# Mutating a nanobody against a LAGLIDADG homing endonuclease

The target is a homing endonuclease LAGLIDADG domain-containing protein from Mycobacteriaceae.

Target sequence: MDRATEDFVRGLIHSDGCRVVANDRGIKSIRYHFTNHSDDILNLFTAALDHLGIPWTRSTKYVVSIYRKAATTRLDEFIGPKV

Starting nanobody, numbered sequentially rather than by an antibody scheme: QVQLVESGGGLVQAGGSLRLSCAASGRTDIILIMGWYRQAPGKQRELVAAIDLDGDANYGDFVKGRFTISRGNAKNTVYLQMNSLSVEDTAVYYCAATFAKSFEIYIDDPDAFIYWGQGTQVTVSS

Modelled complex:
Amino acid sequence: MDRATEDFVRGLIHSDGCRVVANDRGIKSIRYHFTNHSDDILNLFTAALDHLGIPWTRSTKYVVSIYRKAATTRLDEFIGPKV
Amino acid sequence: QVQLVESGGGLVQAGGSLRLSCAASGRTDIILIMGWYRQAPGKQRELVAAIDLDGDANYGDFVKGRFTISRGNAKNTVYLQMNSLSVEDTAVYYCAATFAKSFEIYIDDPDAFIYWGQGTQVTVSS
Repeated sequence: MDRATEDFVRGLIHSDGCRVVANDRGIKSIRYHFTNHSDDILNLFTAALDHLGIPWTRSTKYVVSIYRKAATTRLDEFIGPKV
Repeated sequence: QVQLVESGGGLVQAGGSLRLSCAASGRTDIILIMGWYRQAPGKQRELVAAIDLDGDANYGDFVKGRFTISRGNAKNTVYLQMNSLSVEDTAVYYCAATFAKSFEIYIDDPDAFIYWGQGTQVTVSS
């Protein structure tokens, strides 16, 4: 596990990302989105996720999303609330 | 800045169907979630349906499978197919959209949505 990579991902999500909480028929679900207009920054973000083994989807030209239960649970281990 | 324009509202008999559309324009590249809320007179605005960028949908409990939200190919248009309508569905239906305005967003909280349409009236007669 690479603590510096986790810190990098946390910083990006706190700057330009969000954690979405939804309720689907009584079942809570979590999504993370990261938005940036720079392809270089998006590529750094996804490379960091790849290093951590966290699957992601390029939802649009500007948005990377993390929606799989195991992946969002893993992010929840180190992202935490914005301080 | 994002503008939302609803269409498809109107008068329909109970048991009937309507299809609502909402088109977003302007800075649509920042939109993460689009959805529909409704407000009947004297009631609070409540979630009808919301859909994220990946097509995952969430519905208000009262929908009970009667409504379906979908997103157009360009992801800046949403539709609400409303079937088996009853008089209790009479309300103003608002299109809403949000982007990452805060670290944590609750999709069923109308305060999470930044952009709102002017609303379209749906009236269901018995």

Every structure and binding outcome here is predicted, not measured.

## Ala100Val + Phe103Val

In the binder's CDR3, Ala100 touches target Cys18, while Phe103 sits in a pocket formed by target Ile13, His14, Arg19, Ile79, Gly80 and Pro81. Consider valine at both positions: relative to the starting design, predicted affinity is greatly lowered.

Val100 adds target Gly17 and Thr35. Val103 keeps the backbone hydrogen bond to target Arg19 but otherwise reaches only His14 and Lys82, so an underfilled pocket is the likely problem.

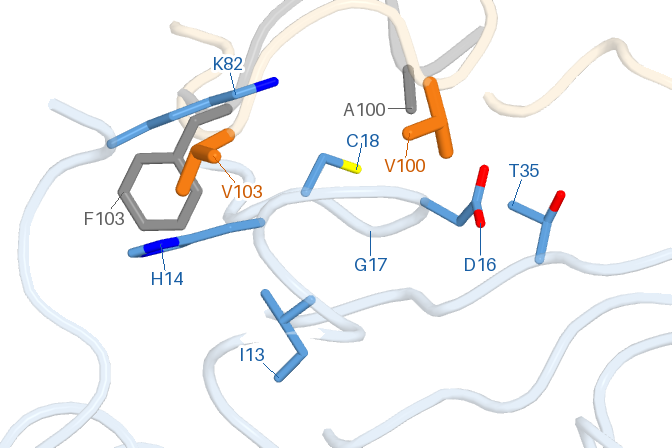
Phe103Val and Ala100Val near target Ile13, His14, Cys18 and Thr35, with old side chains gray, new ones orange and target residues blue. These views use one predicted model apiece and draw its polar contacts as dashes; the text goes by what most predictions agree on, which may be fewer bonds.

## Ala57Tyr + Ala100Leu

Ala57, in the binder's CDR2, only grazes target Asp24, and Ala100 rests on target Cys18. The computed verdict on this candidate is detrimental.

Tyr57 stays marginal, while Leu100 spreads over target Asp16, Gly17 and Cys18. Binder Phe103 loses target Gly80, hinting that leucine's bulk nudges the loop, though either mutation could be responsible.

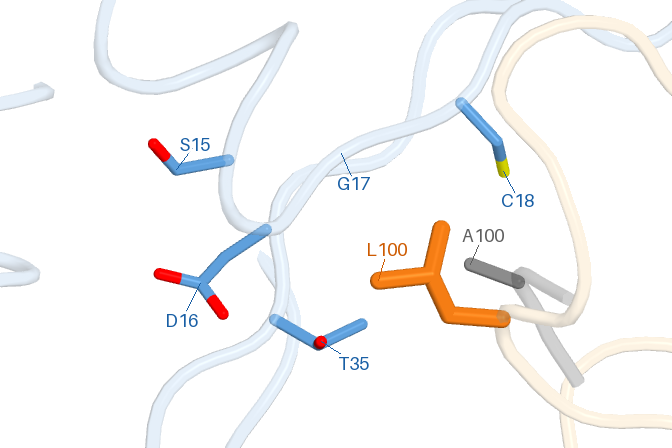
Ala100Leu beside target Asp16, Gly17 and Cys18.

## Ala57Tyr + Phe103Glu

The same mutation beside target Asp24 now comes with glutamate replacing the binder's pocket-filling Phe103. With this pair, predicted affinity falls steeply.

The complex cannot be modelled reliably, so there are no new contacts to read. A plausible cause is the cost of stripping water from a charged group to put it where a nonpolar ring sat.

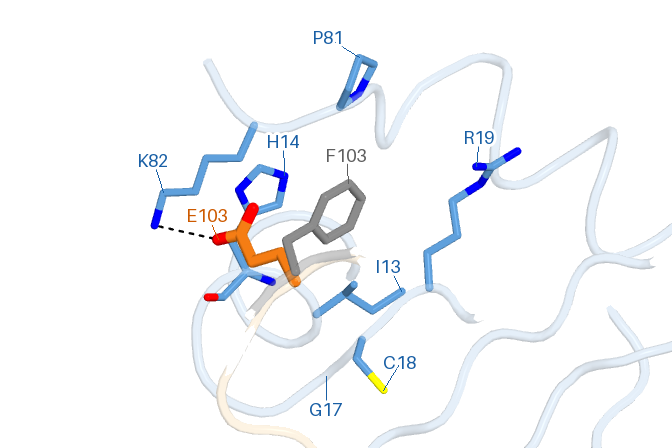
Phe103Glu with target Ile13, His14, Arg19 and Pro81.

## Asp54Thr + Ala100Val

Binder Asp54, in CDR2, hydrogen-bonds to target Ser59 and leans on target Tyr67, while Ala100 meets target Cys18. The predicted effect of these mutations on binding is neutral, and the starting design stays.

Thr54 hydrogen-bonds to target Arg31 instead, and Val100 touches target Gly17 and Cys18. Unless the mutations cancel out, both are tolerated, which points to Phe103Val as the trouble in the first candidate.

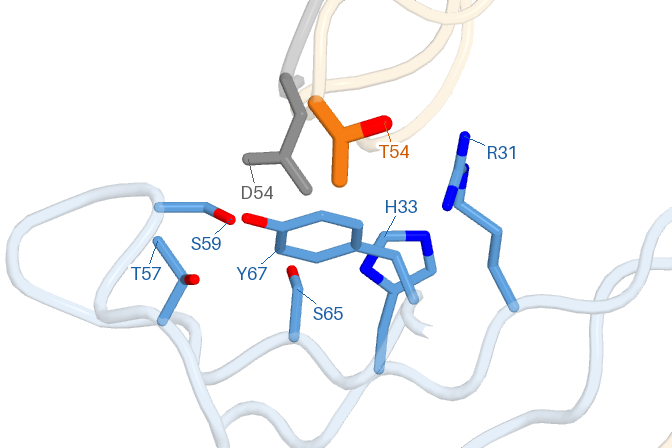
Asp54Thr among target Arg31, Ser59 and Tyr67.

## Ser102Gly + Ile105Glu

In CDR3, Ser102 brushes target Gly17 and Cys18. Binder Ile105 covers target Cys18 and Val20, and its backbone pairs with Arg19 and Val21 of the same target strand. Under these mutations, predicted binding is severely impaired.

No dependable binding mode emerges. Glutamate probably suits that nonpolar patch poorly, and glycine may loosen the loop, but their effects cannot be separated.

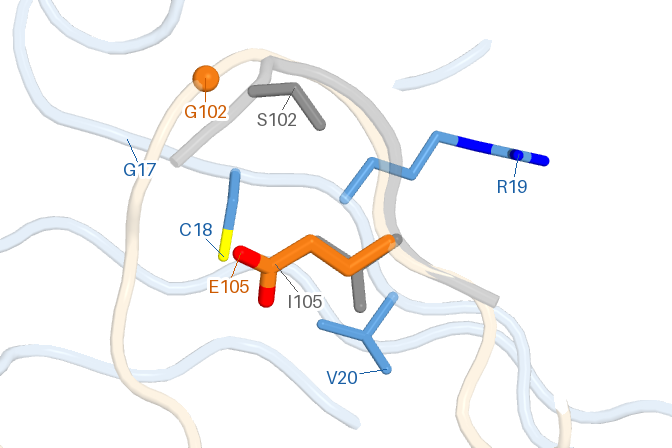
Ile105Glu and Ser102Gly with target Gly17, Cys18, Arg19 and Val20.

## Leu32Trp + Glu104Gln

Binder Leu32, in CDR1, lies against target His33 and Val63. Glu104, in CDR3, forms a salt bridge with target Arg19 and touches target Val21. Consider enlarging the first and neutralizing the second: expected affinity drops far below that of the best design so far.

The binder's placement becomes uncertain. Tryptophan may be too large for the site, and glutamine gives up a charge pair, so both are suspects.

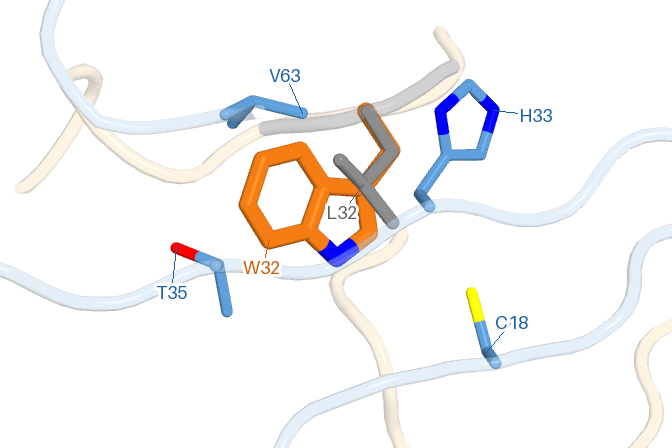
Leu32Trp with target Cys18, His33, Thr35 and Val63.

## Leu32Phe + Phe103Asn

This candidate puts a ring where binder Leu32 meets target His33 and Val63, and removes the ring from the pocket by target Ile13 and Pro81. The computed verdict is strongly detrimental.

Again the prediction settles on no trustworthy arrangement. Small, polar asparagine is probably a poor substitute in the pocket, although the added bulk in CDR1 may contribute.

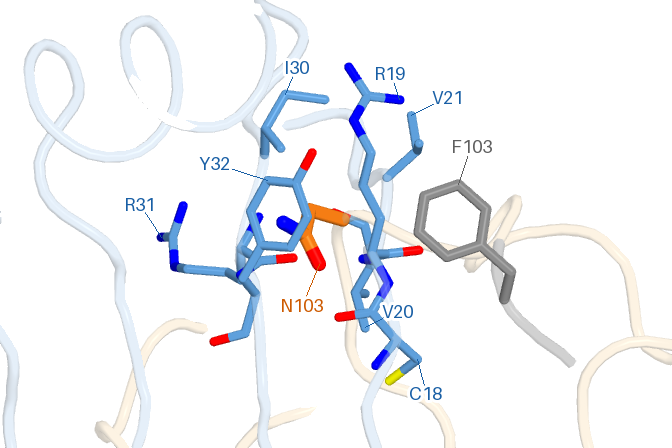
Phe103Asn, with the variant laid onto the earlier design's pose, near target Cys18, Arg19, Val20 and Tyr32.

## Leu32Val + Ala100Ser

Here binder Leu32, against target His33 and Val63, gets shorter, and Ala100, against target Cys18, gains a hydroxyl. With both changes, modelled affinity falls.

Val32 keeps target His33 but no longer reaches Val63, while Ser100 touches target Gly17 and Cys18. The lost hydrophobic contact is a reasonable explanation, though a hydroxyl with no hydrogen bond to the target could also cost something.

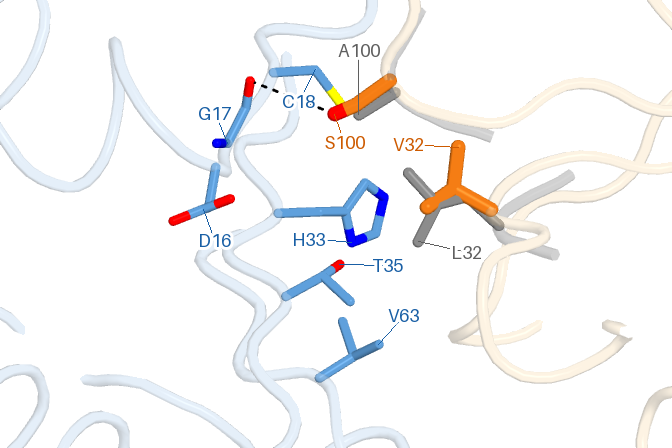
Leu32Val and Ala100Ser near target Gly17, Cys18, His33 and Val63.

## Asp52Ser + Phe103Tyr

Asp52, in CDR2, forms a salt bridge with target Arg31, and binder Phe103 occupies the pocket. The predicted effect of this pair on binding is strongly negative.

Tyr103 retains the pocket contacts and adds a hydrogen bond to the backbone of target Gly80. Ser52, however, hardly reaches target Arg31. Binder Asp54 also loses target Tyr67, and framework Lys75 loses its bond to target Ser59. That suggests a loosened CDR2 side, without proving tyrosine harmless.

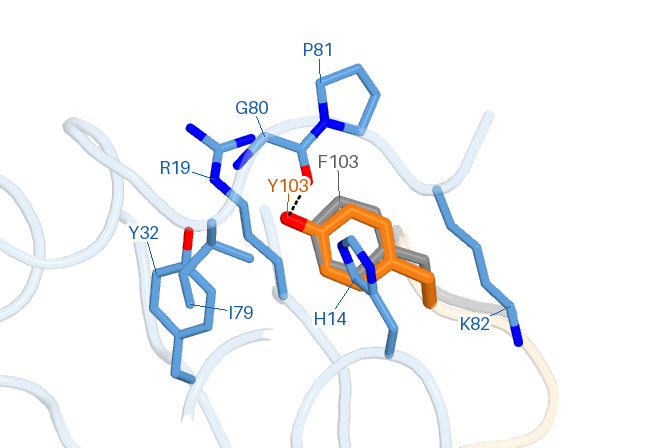
Phe103Tyr among target His14, Arg19, Ile79, Gly80 and Pro81.

## Asn58Thr + Asp108Asn

Asn58, in CDR2, touches target Ala22, while Asp108, in CDR3, has no consistent partner. Under these mutations, predicted binding is improved, and both carry forward into the best design so far.

Thr58 contacts target Ala22 and Asp24, and the backbone of neighboring binder Tyr59 now hydrogen-bonds to that aspartate. Asn108 rests against target Asn23 and bonds to its backbone. The pair seems to extend the interface along the target strand, and removing a negative charge near target Asp24 may help too. Neither mutation is tested alone.

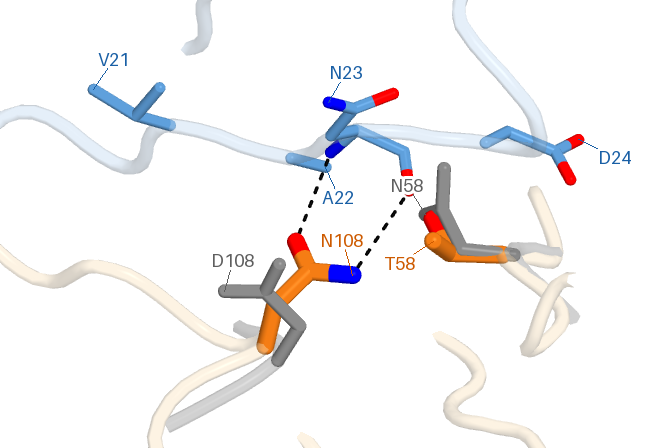
Asn58Thr and Asp108Asn beside target Ala22, Asn23 and Asp24.

## Leu53Ile + Phe103Gly

Leu53, in CDR2, lies across target Ser59, Thr60 and Val63. Binder Phe103 now also touches target Tyr32 and Lys82 in its pocket. Consider mutating both: relative to the best design so far, predicted affinity is lowered.

Ile53 loses target Ser59, and Gly103 keeps only the backbone bond to target Arg19. Backbone pairing apparently cannot make up for the missing side-chain packing.

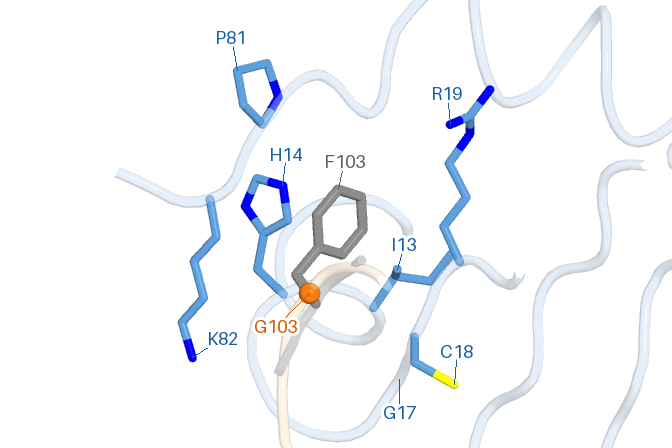
Phe103Gly at target Ile13, His14, Arg19, Pro81 and Lys82.

## Glu104Gln + Asn108Arg

Binder Glu104 pairs its charge with target Arg19, and the recently added Asn108 holds target Asn23. The computed verdict on replacing them is unfavorable.

Gln104 still hydrogen-bonds to target Arg19 but cannot form a salt bridge. Arg108 preserves the contacts with target Asn23, yet binder Thr58 and Tyr59 let go of target Asp24. Either the lost charge pair or that disturbed edge could account for the decline.

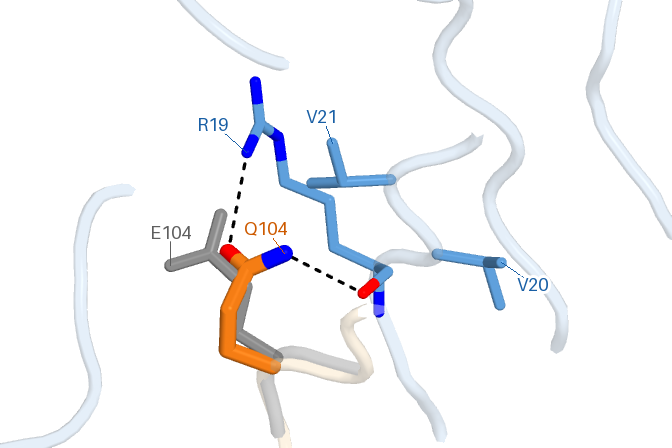
Glu104Gln beside target Arg19, Val20 and Val21.

## Phe103Gly + Tyr106Ile

Removal of the binder's pocket ring is now paired with a mutation of CDR3 Tyr106, which rests on target Val21. With these two, expected affinity falls sharply.

Gly103 again offers only its backbone bond, and Ile106 scarcely meets target Val21. CDR1 also loses contact with target His37, Tyr62 and Val63. The drop exceeds that of the other Phe103Gly candidate, perhaps because weakening two CDR3 contacts lets the whole binder shift.

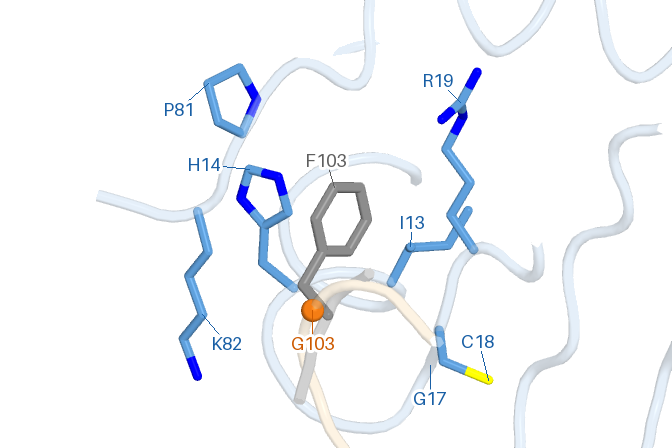
Phe103Gly near target Ile13, His14, Cys18, Arg19 and Pro81.

## Asp52Trp + Ala57Lys

In the best design so far, Asp52 bridges to target Arg31 and hydrogen-bonds to target Tyr67, while Ala57 skims target Asp24. Under these mutations, modelled binding is impaired.

Trp52 lies on target Val20, Ala22 and Arg31, and Lys57 remains peripheral. Binder Asp54 picks up a salt bridge to target Arg31, but binder Tyr59 and Ile105 lose target Asp24 and Cys18, respectively. Bulk seems a poor trade for aspartate's polar interactions.

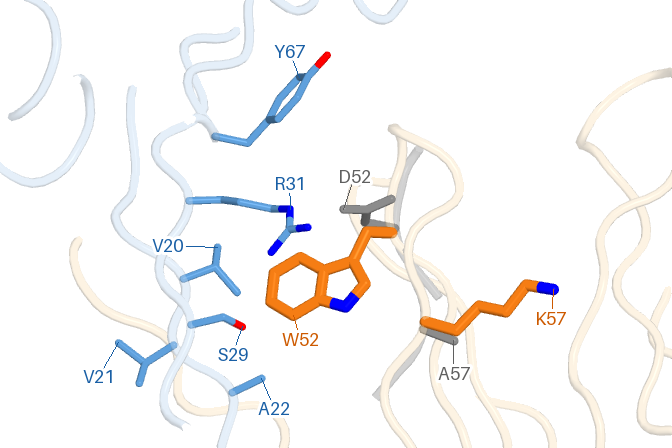
Asp52Trp and Ala57Lys near target Val20, Ala22, Arg31 and Tyr67.

## Ser102Thr + Ile107Val

Binder Ser102 has only glancing contact with target Gly17 and Cys18. Ile107, further along CDR3, pairs backbones with target Val21 and touches target Ala22. The predicted effect on binding is positive, so both mutations are kept.

Thr102 and Val107 make the same contacts as their predecessors, which leaves the gain without a direct explanation. Nearby, binder Phe103 adds target Cys18 and Glu104 now packs against target Arg19, so the loop may sit more snugly.

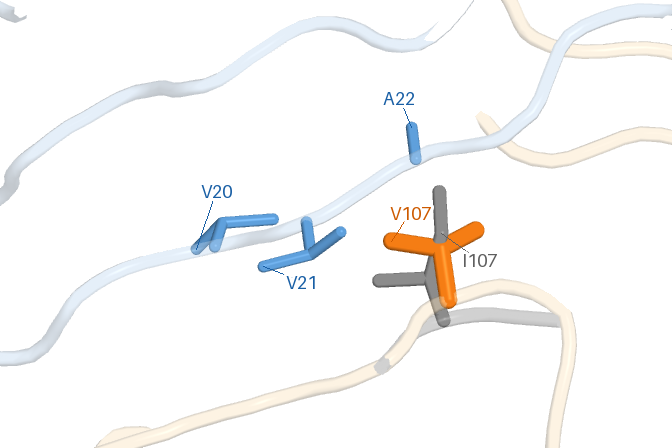
Ile107Val alongside target Val20, Val21 and Ala22.

## Leu32Phe + Thr102Ile

Binder Leu32 still meets target His33 and Val63, and Thr102 sits at the fringe of target Gly17 and Cys18. Consider enlarging both: predicted affinity ends up far lower than for the best design so far.

Phe32 adds target Cys18 and Thr35, while Ile102 just grazes that cysteine. These contacts do not explain the loss. Crowding by the ring would fit the earlier aromatic mutations at position 32, but isoleucine could also upset CDR3.

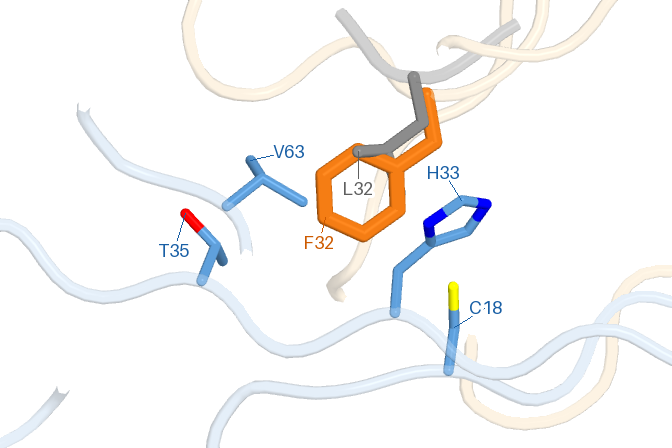
Leu32Phe among target Cys18, His33, Thr35 and Val63.

## The resulting design and what the target wants

The best design overall carries Asn58Thr + Ser102Thr + Ile107Val + Asp108Asn. It is predicted to bind far better than the start, with a confidently modelled interface.

Final sequence: QVQLVESGGGLVQAGGSLRLSCAASGRTDIILIMGWYRQAPGKQRELVAAIDLDGDATYGDFVKGRFTISRGNAKNTVYLQMNSLSVEDTAVYYCAATFAKTFEIYVNDPDAFIYWGQGTQVTVSS

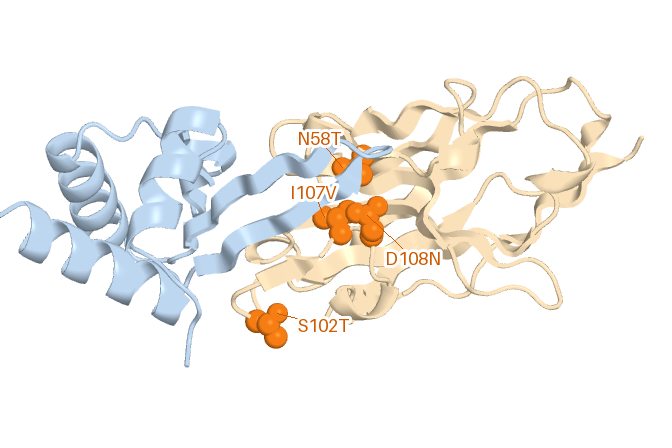
The whole final complex, with the target pale blue, the binder pale orange and side chains that differ from the start as orange spheres.

The predictions favor a CDR3 whose backbone pairs with target Arg19 and Val21 through binder positions 103, 105 and 107. Along it, they favor Phe103 in the pocket, acidic Glu104 facing target Arg19, hydrophobic Ile105 over target Cys18 and Val20, and Tyr106 on target Val21. Elsewhere on the binder, they favor medium-sized aliphatic Leu32 and Leu53 around target Val63, and acidic Asp52 at target Arg31.

The predicted gains come from conservative changes around that core: small, neutral, polar Thr58 and Asn108 near target Ala22 to Asp24, and compact, branched Thr102 and Val107. Because mutations come in pairs, preferences at single positions remain inferences. With that caveat, the predictions argue against replacing Phe103, putting a charge at 105, removing the acids at 52 and 104, resizing Leu32, or going as large as leucine at 100.